# Nanobody mutations at the surface of a LAGLIDADG homing endonuclease domain

The target was a LAGLIDADG homing endonuclease domain-containing protein from the Patescibacteria group, and the sequence used may represent a single domain of it. The site was a largely helical surface with adjoining loops, bearing both hydrophobic and acidic side chains. The binder was a 121-residue nanobody (VHH).

Target sequence: MVSADYIVGLTDGEGCFYVNLRPDATPRSKQSAVETHFYLKLRDDHLDLLKEVKEAFGCGAIYYQKERRQNHSPCYRFGINSQKDVQEVLIPFFEEHPLRGPKQVSFLLFKQIAKMVFTKEHLTSEGLEKIRRLKLTMNHRARPVREIRSPGGNVTKP

Starting nanobody: EVQLVESGGGLVQAGGSLRLSCAASGRTDIVNIAGWFRQAPGKERTFVARINLELGSTYYADSVKGRFTISRDNAKNTVYLQMNSLKPEDTAIYYCAAGRGASSESDYDYWGQGTQVTVSS

Predicted complex (target, then binder):
Amino acid sequence: MVSADYIVGLTDGEGCFYVNLRPDATPRSKQSAVETHFYLKLRDDHLDLLKEVKEAFGCGAIYYQKERRQNHSPCYRFGINSQKDVQEVLIPFFEEHPLRGPKQVSFLLFKQIAKMVFTKEHLTSEGLEKIRRLKLTMNHRARPVREIRSPGGNVTKP
Amino acid sequence: EVQLVESGGGLVQAGGSLRLSCAASGRTDIVNIAGWFRQAPGKERTFVARINLELGSTYYADSVKGRFTISRDNAKNTVYLQMNSLKPEDTAIYYCAAGRGASSESDYDYWGQGTQVTVSS
């Protein structure tokens, strides 16, 4: 089984705290308009490691992610996707075992958004706008440095 | 199979402390979570605290945060609930539970028989 420190190190390298904002939720479905997810994506030869991470957390799912772009290997992705598991398992874990790299800032912004969802602040226009701004801050901090190659280089910039 | 035996309940004055113990026996390698639940007379059973037995992380109900502490001794297969600053509202039967999973009450497959905690004014 993997240790807490191992998961922190793996997350510093490969982890992603992700917030998804879905447009135009109905009043009955507004609780799901803001989604909070945690992902670890590893190459397909690391499936057993992701199984150990899943066993250690006691929650989450593993799914195959086929990559269609040239020069990219297929991956497996472990995800913690339910709001209850994010609130009661994921956030307390990283509060007790802080990340050591730049993703610590991403985690803190993610935690703030998750707290706003827990307290139903996302159901107001003001709260949702604040979450949108926090998400933009997270995206800038999480984006990799642009790689340029000639011609047809893969270029991503926020 | 896992068997759970609670101990440490009793009568205590408001403001006092108690420590509950939950000793596990049998195939303890099949569980990764343990927790405490409580049931006041005439009420539904409610969550109190949980510990991940592998990672050590904890989670508490809002009503007990800062007053109760869950901990473990893996060598003794025992989980503890230190209850400080007790209030009459904490009066209940306290159940230890264990299972495999994370945050769902349905993850707890094994339950103790309960220990009474009574907090007097």

All structures and effects described here were computed, and none was checked by experiment. Residues were numbered sequentially along each chain, not by an antibody scheme. Each candidate was made from, and compared with, the best design at that point, called the template.

In the starting model, the nanobody's CDR2 reached the target's N-terminus, a hydrophobic patch formed by I7, A56, F57 and F93, and the acidic E88. Its CDR3 met target E55, C59, K84, D85 and E88.

## Y59->L

The CDR2 mutation Y59->L was predicted to weaken binding greatly. The tyrosine had rested against target E88, whereas the leucine candidate could not be placed reliably on the target. A shorter, branched side chain may have been a poor substitute for the flat face of a ring. The starting design remained the template.

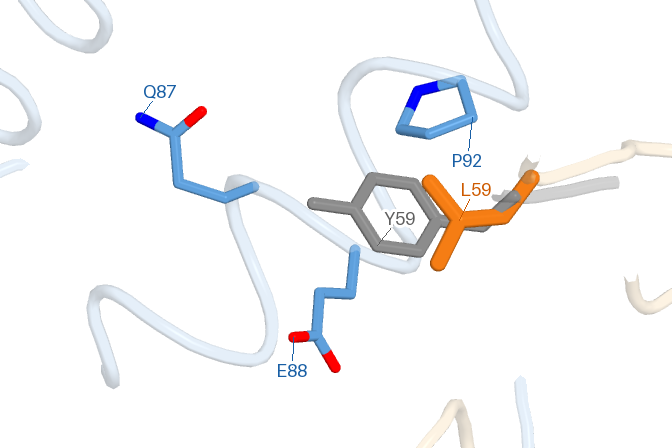
Nanobody mutation Y59->L near target Q87, E88 and P92, with the old side chain in gray, the new one in orange and target residues in blue. These views use one predicted model apiece and draw its polar contacts as dashes; the description keeps to bonds found in a majority of the models.

## Y59->F

With Y59->F, predicted affinity was higher, and this candidate became the template. Phenylalanine lay against target E88 as tyrosine had, so the contacts alone did not explain the gain. One possibility was that the ring supplied the useful packing, while the hydroxyl carried a desolvation cost with no compensating hydrogen bond.

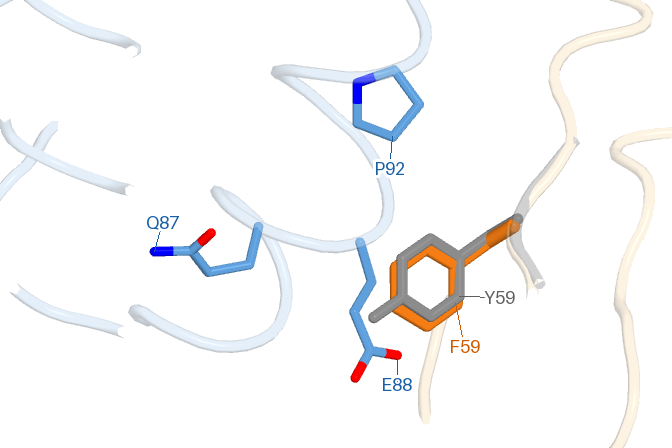
Nanobody mutation Y59->F beside target Q87, E88 and P92.

## S103->G

Predicted affinity was much lower after S103->G in CDR3, and the mutation was discarded. The serine had touched target K84 and E88 and formed a hydrogen bond with D85. The glycine candidate yielded no dependable binding mode, plausibly because it lacked a hydroxyl to offer the carboxylate and made the loop more flexible.

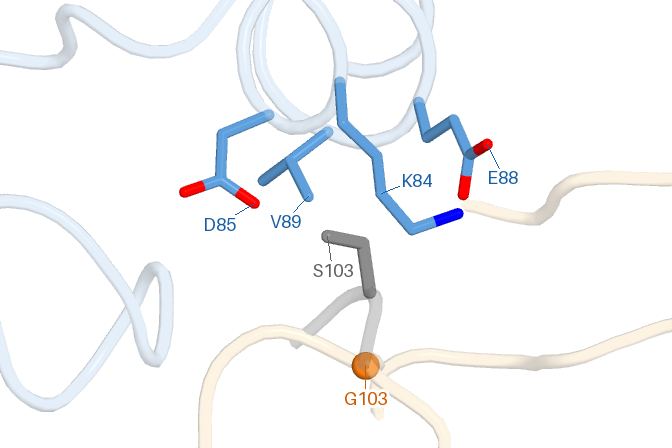
Nanobody mutation S103->G, overlaid on the template's pose, with target K84, D85, E88 and V89.

## R50->P

Introducing R50->P in CDR2 was predicted to weaken binding severely, so arginine was retained. It had formed a salt bridge with target E88, and without it the model did not settle on a convincing complex. Proline removed the positive charge and may also have distorted the strand leading into the loop; these effects could not be separated.

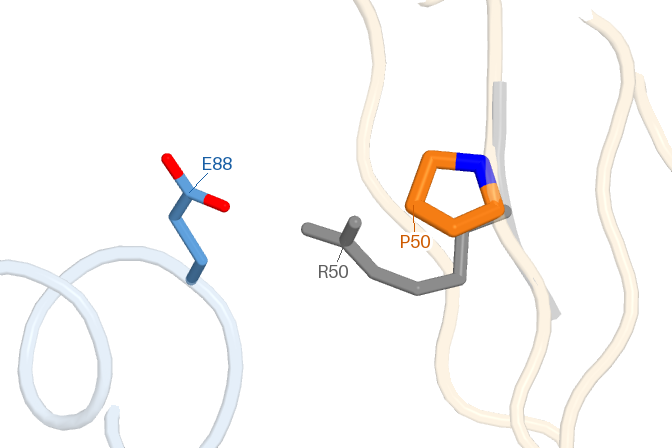
Nanobody mutation R50->P, superposed on the template's pose, with target E88.

## N52->I

The N52->I candidate, also altered in CDR2, had a far lower predicted affinity and was set aside. The asparagine had hydrogen-bonded to the backbone of target A56, while the position of the mutant on the target was uncertain. Isoleucine has no polar side-chain group, so it probably left that backbone site without a partner.

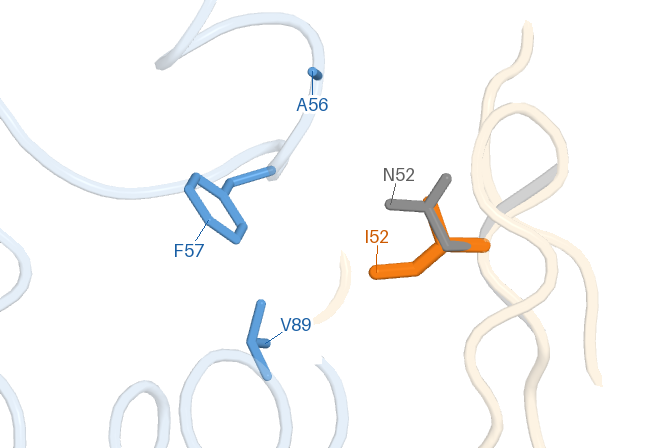
Nanobody mutation N52->I, placed on the template's pose, with target A56, F57 and V89.

## L55->N

A large drop in predicted affinity followed L55->N in CDR2, and the template was unchanged. The leucine had nestled among target I7, A56, F57 and F93. No credible pose emerged with asparagine, which is similar in size but polar. Burying an amide in this hydrophobic patch would probably have cost hydrogen bonds to water with little in return.

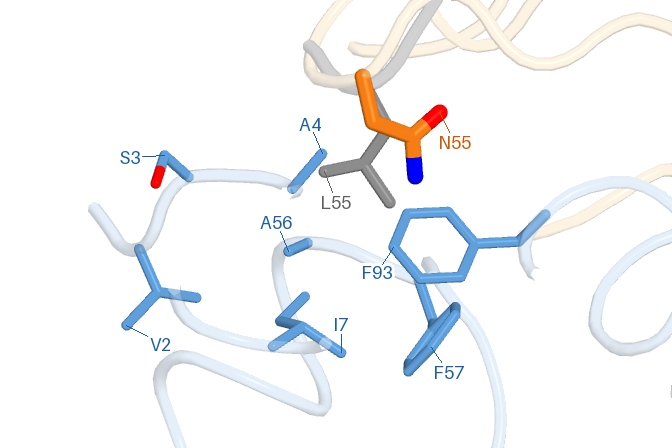
Nanobody mutation L55->N, overlaid on the template's pose, with target V2, S3, A4, I7, A56, F57 and F93.

## S57->H

S57->H in CDR2 was predicted to weaken binding markedly and was not kept. The serine had sat against target F93. Although histidine can stack with aromatic rings, this candidate had no well-defined placement, suggesting that the space beside F93 was too tight for an imidazole.

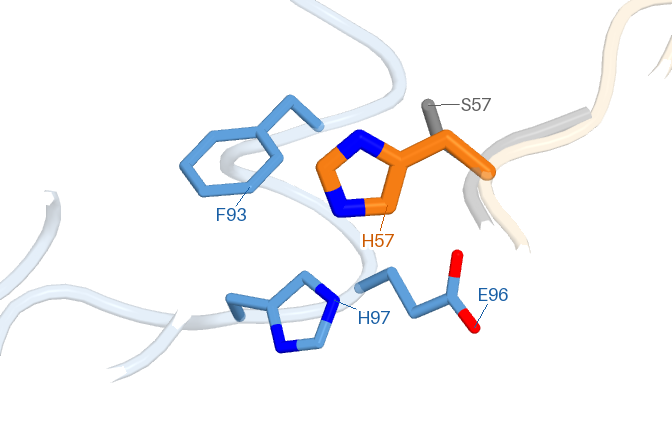
Nanobody mutation S57->H, superposed on the template's pose, with target F93, E96 and H97.

## F59->G

Predicted affinity was far lower for F59->G, and phenylalanine stayed in the template. Glycine removed the whole side chain that had covered target E88, and the resulting complex could not be modelled with confidence. Together with the leucine candidate, this pointed to a need for a broad packing surface at nanobody position 59.

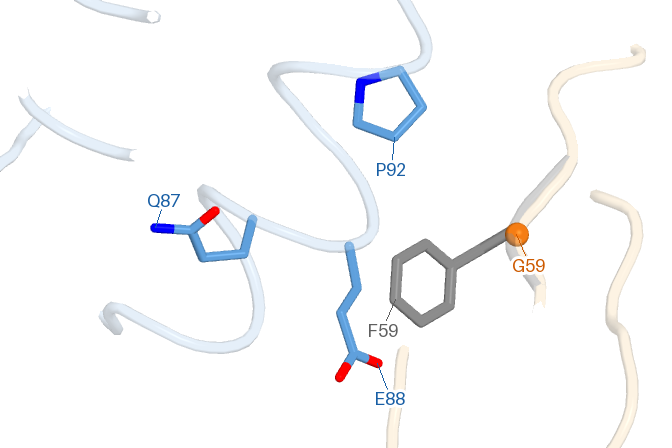
Nanobody mutation F59->G, placed on the template's pose, with target Q87, E88 and P92.

## E54->Q

The CDR2 mutation E54->Q was predicted to strengthen binding and joined Y59->F in the template. Glutamate had touched only target M1. Glutamine preserved that contact, also packed against A56 and formed a hydrogen bond with the backbone of V2. The amide has the same reach as the carboxylate but can donate hydrogen bonds, which probably suited the exposed backbone. Removing a negative charge near target E55 may also have helped.

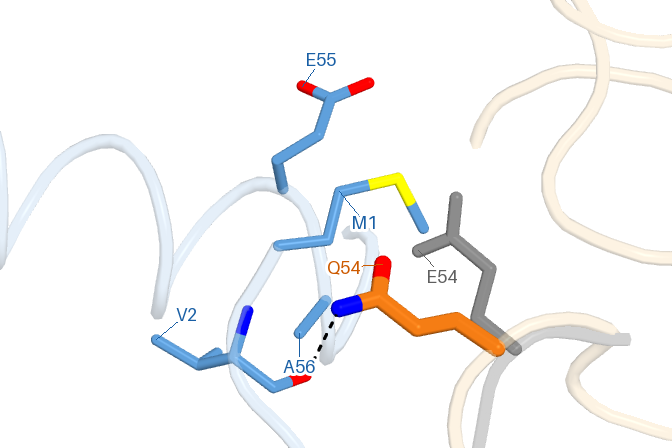
Nanobody mutation E54->Q beside target M1, V2, E55 and A56.

## S57->K

For S57->K, predicted affinity was much lower, and serine was retained. In place of the close contact between serine and target F93, the lysine candidate gave no trustworthy pose. Histidine and lysine differ in shape and chemistry but are both considerably larger than serine, so crowding was the simplest shared explanation.

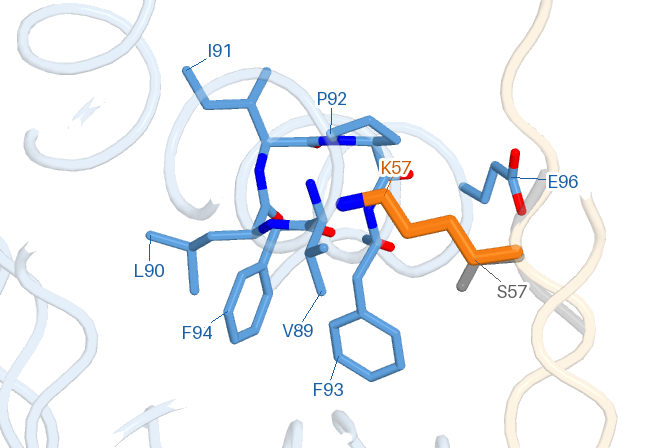
Nanobody mutation S57->K, overlaid on the template's pose, with target V89, L90, I91, P92, F93, F94 and E96.

## G101->D

In CDR3, G101->D was predicted to weaken binding substantially and was rejected. Glycine had grazed target F57 and G58, whereas aspartate only brushed G58. Nearby, nanobody A102 lost its packing against target G58 and C59, and nanobody S103 lost contact with target K84, while N32 in CDR1 gained a hydrogen bond to the backbone of target A56. These shifts did not by themselves account for the large penalty. The loop may have depended on glycine's conformational freedom, and an unpaired carboxylate was probably unfavorable near this acidic surface.

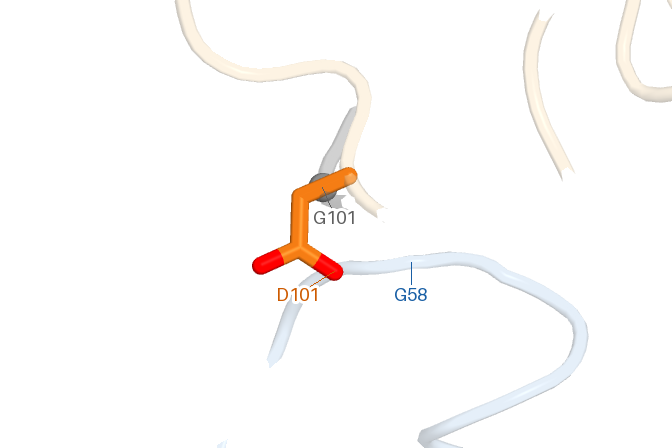
Nanobody mutation G101->D next to target G58.

## Q54->D

Predicted affinity was lower with Q54->D, so glutamine was kept. Aspartate still touched target M1 but lost both the packing against A56 and the hydrogen bond to the V2 backbone. This resembled the original glutamate and supported the inference that a neutral hydrogen-bond donor suited the position better than an acid.

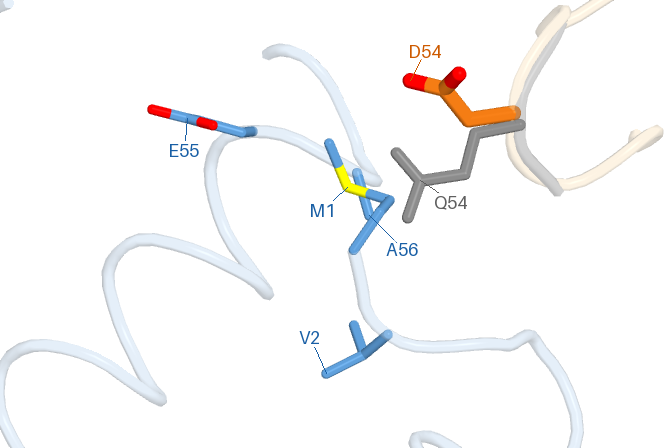
Nanobody mutation Q54->D beside target M1, V2, E55 and A56.

## G101->H

Binding was predicted to weaken with G101->H, though less than with aspartate, and the template kept its glycine. Where glycine had made only glancing contacts, histidine formed a hydrogen bond with the backbone of target G58. Nanobody A102 and S103 lost the same packing as in the aspartate candidate, and nanobody N32 again bonded to the backbone of target A56. The new hydrogen bonds apparently did not offset the cost of adding a side chain at this point in the loop.

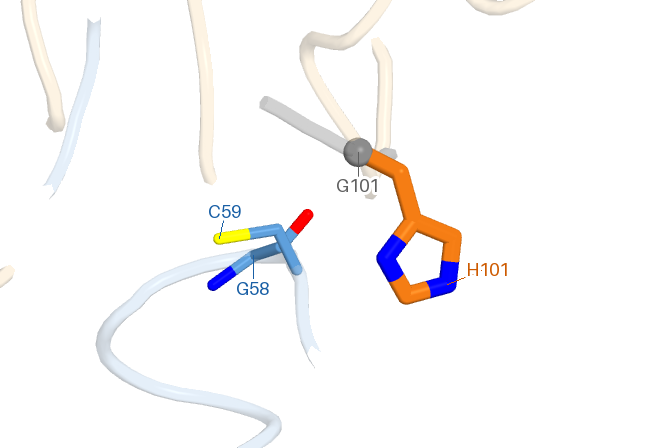
Nanobody mutation G101->H next to target G58 and C59.

## R50->K

With R50->K, predicted affinity was higher, and the mutation was carried forward. Lysine maintained the salt bridge with target E88 and additionally packed against that residue, perhaps because its slimmer side chain fitted more closely. Elsewhere, nanobody N32 gained a hydrogen bond to the backbone of target A56, while nanobody A102 and S103 lost their packing against target G58, C59 and K84. The same rearrangement had accompanied both mutations of nanobody G101, so it was unlikely to have decided any of these outcomes alone.

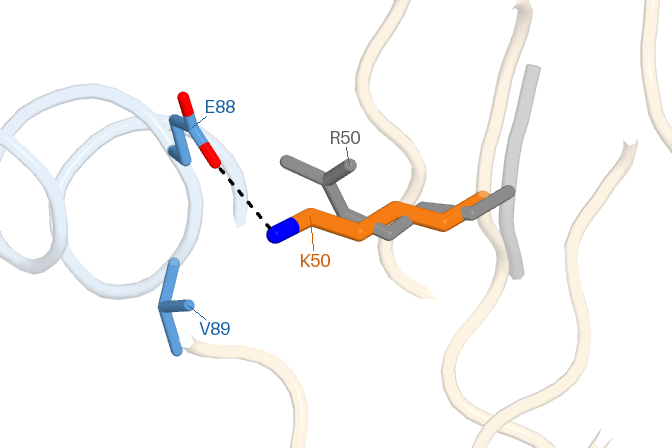
Nanobody mutation R50->K beside target E88 and V89.

## F59->N

F59->N was predicted to weaken binding sharply and was not adopted. The phenylalanine ring had lain against target E88, and the asparagine candidate lacked a reliable bound arrangement. A small amide, like leucine and glycine, seemed unable to replace an aromatic face.

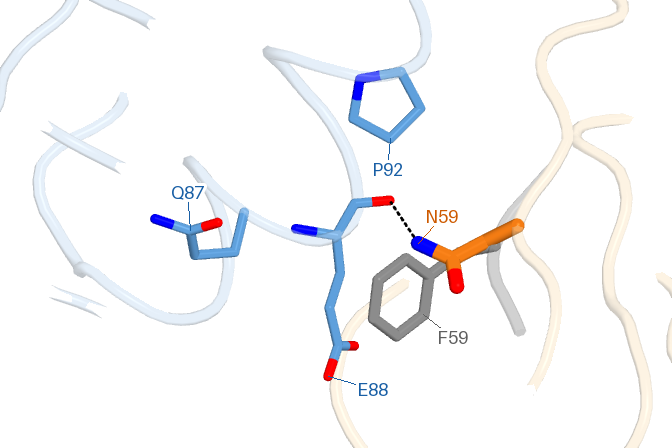
Nanobody mutation F59->N near target Q87, E88 and P92.

## R50->K/E54->Q/Y59->F

The best design overall carried R50->K/E54->Q/Y59->F, all conservative mutations in CDR2. Its predicted affinity was much higher than that of the starting nanobody, and its interface was modelled with confidence.

Final nanobody: EVQLVESGGGLVQAGGSLRLSCAASGRTDIVNIAGWFRQAPGKERTFVAKINLQLGSTFYADSVKGRFTISRDNAKNTVYLQMNSLKPEDTAIYYCAAGRGASSESDYDYWGQGTQVTVSS

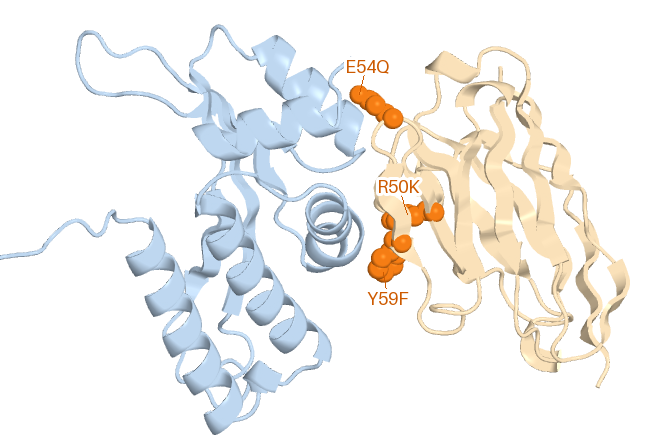
The whole final complex, with the target in pale blue, the nanobody in pale orange and side chains that differ from the start as orange spheres.

## What the predictions favored at this site

The predictions favored an interface carried mainly by CDR2. Nanobody L55 provided a hydrophobic anchor among target A4, I7, A56, F57 and F93, and its backbone hydrogen-bonded to target H97. Target E88 was best served by a positive charge at nanobody position 50 and an aromatic ring at position 59, with lysine preferred to arginine and phenylalanine to tyrosine.

Neutral polar side chains suited the surrounding hydrogen-bond partners: nanobody N52 for the backbone of target A56, nanobody Q54 for the backbone of target V2, and nanobody S103 for target D85. Nanobody N32 and A102 also bonded to the target backbone, at E55 and A56 and at G58 respectively, but were never varied. Small residues were favored at nanobody positions 57 (serine) and 101 (glycine).

On the nanobody, the predictions argued against proline at 50, a hydrophobic replacement at 52, acids at 54, a polar residue at 55, bulk at 57, non-aromatic residues at 59, an added side chain at 101 and loss of the serine at 103.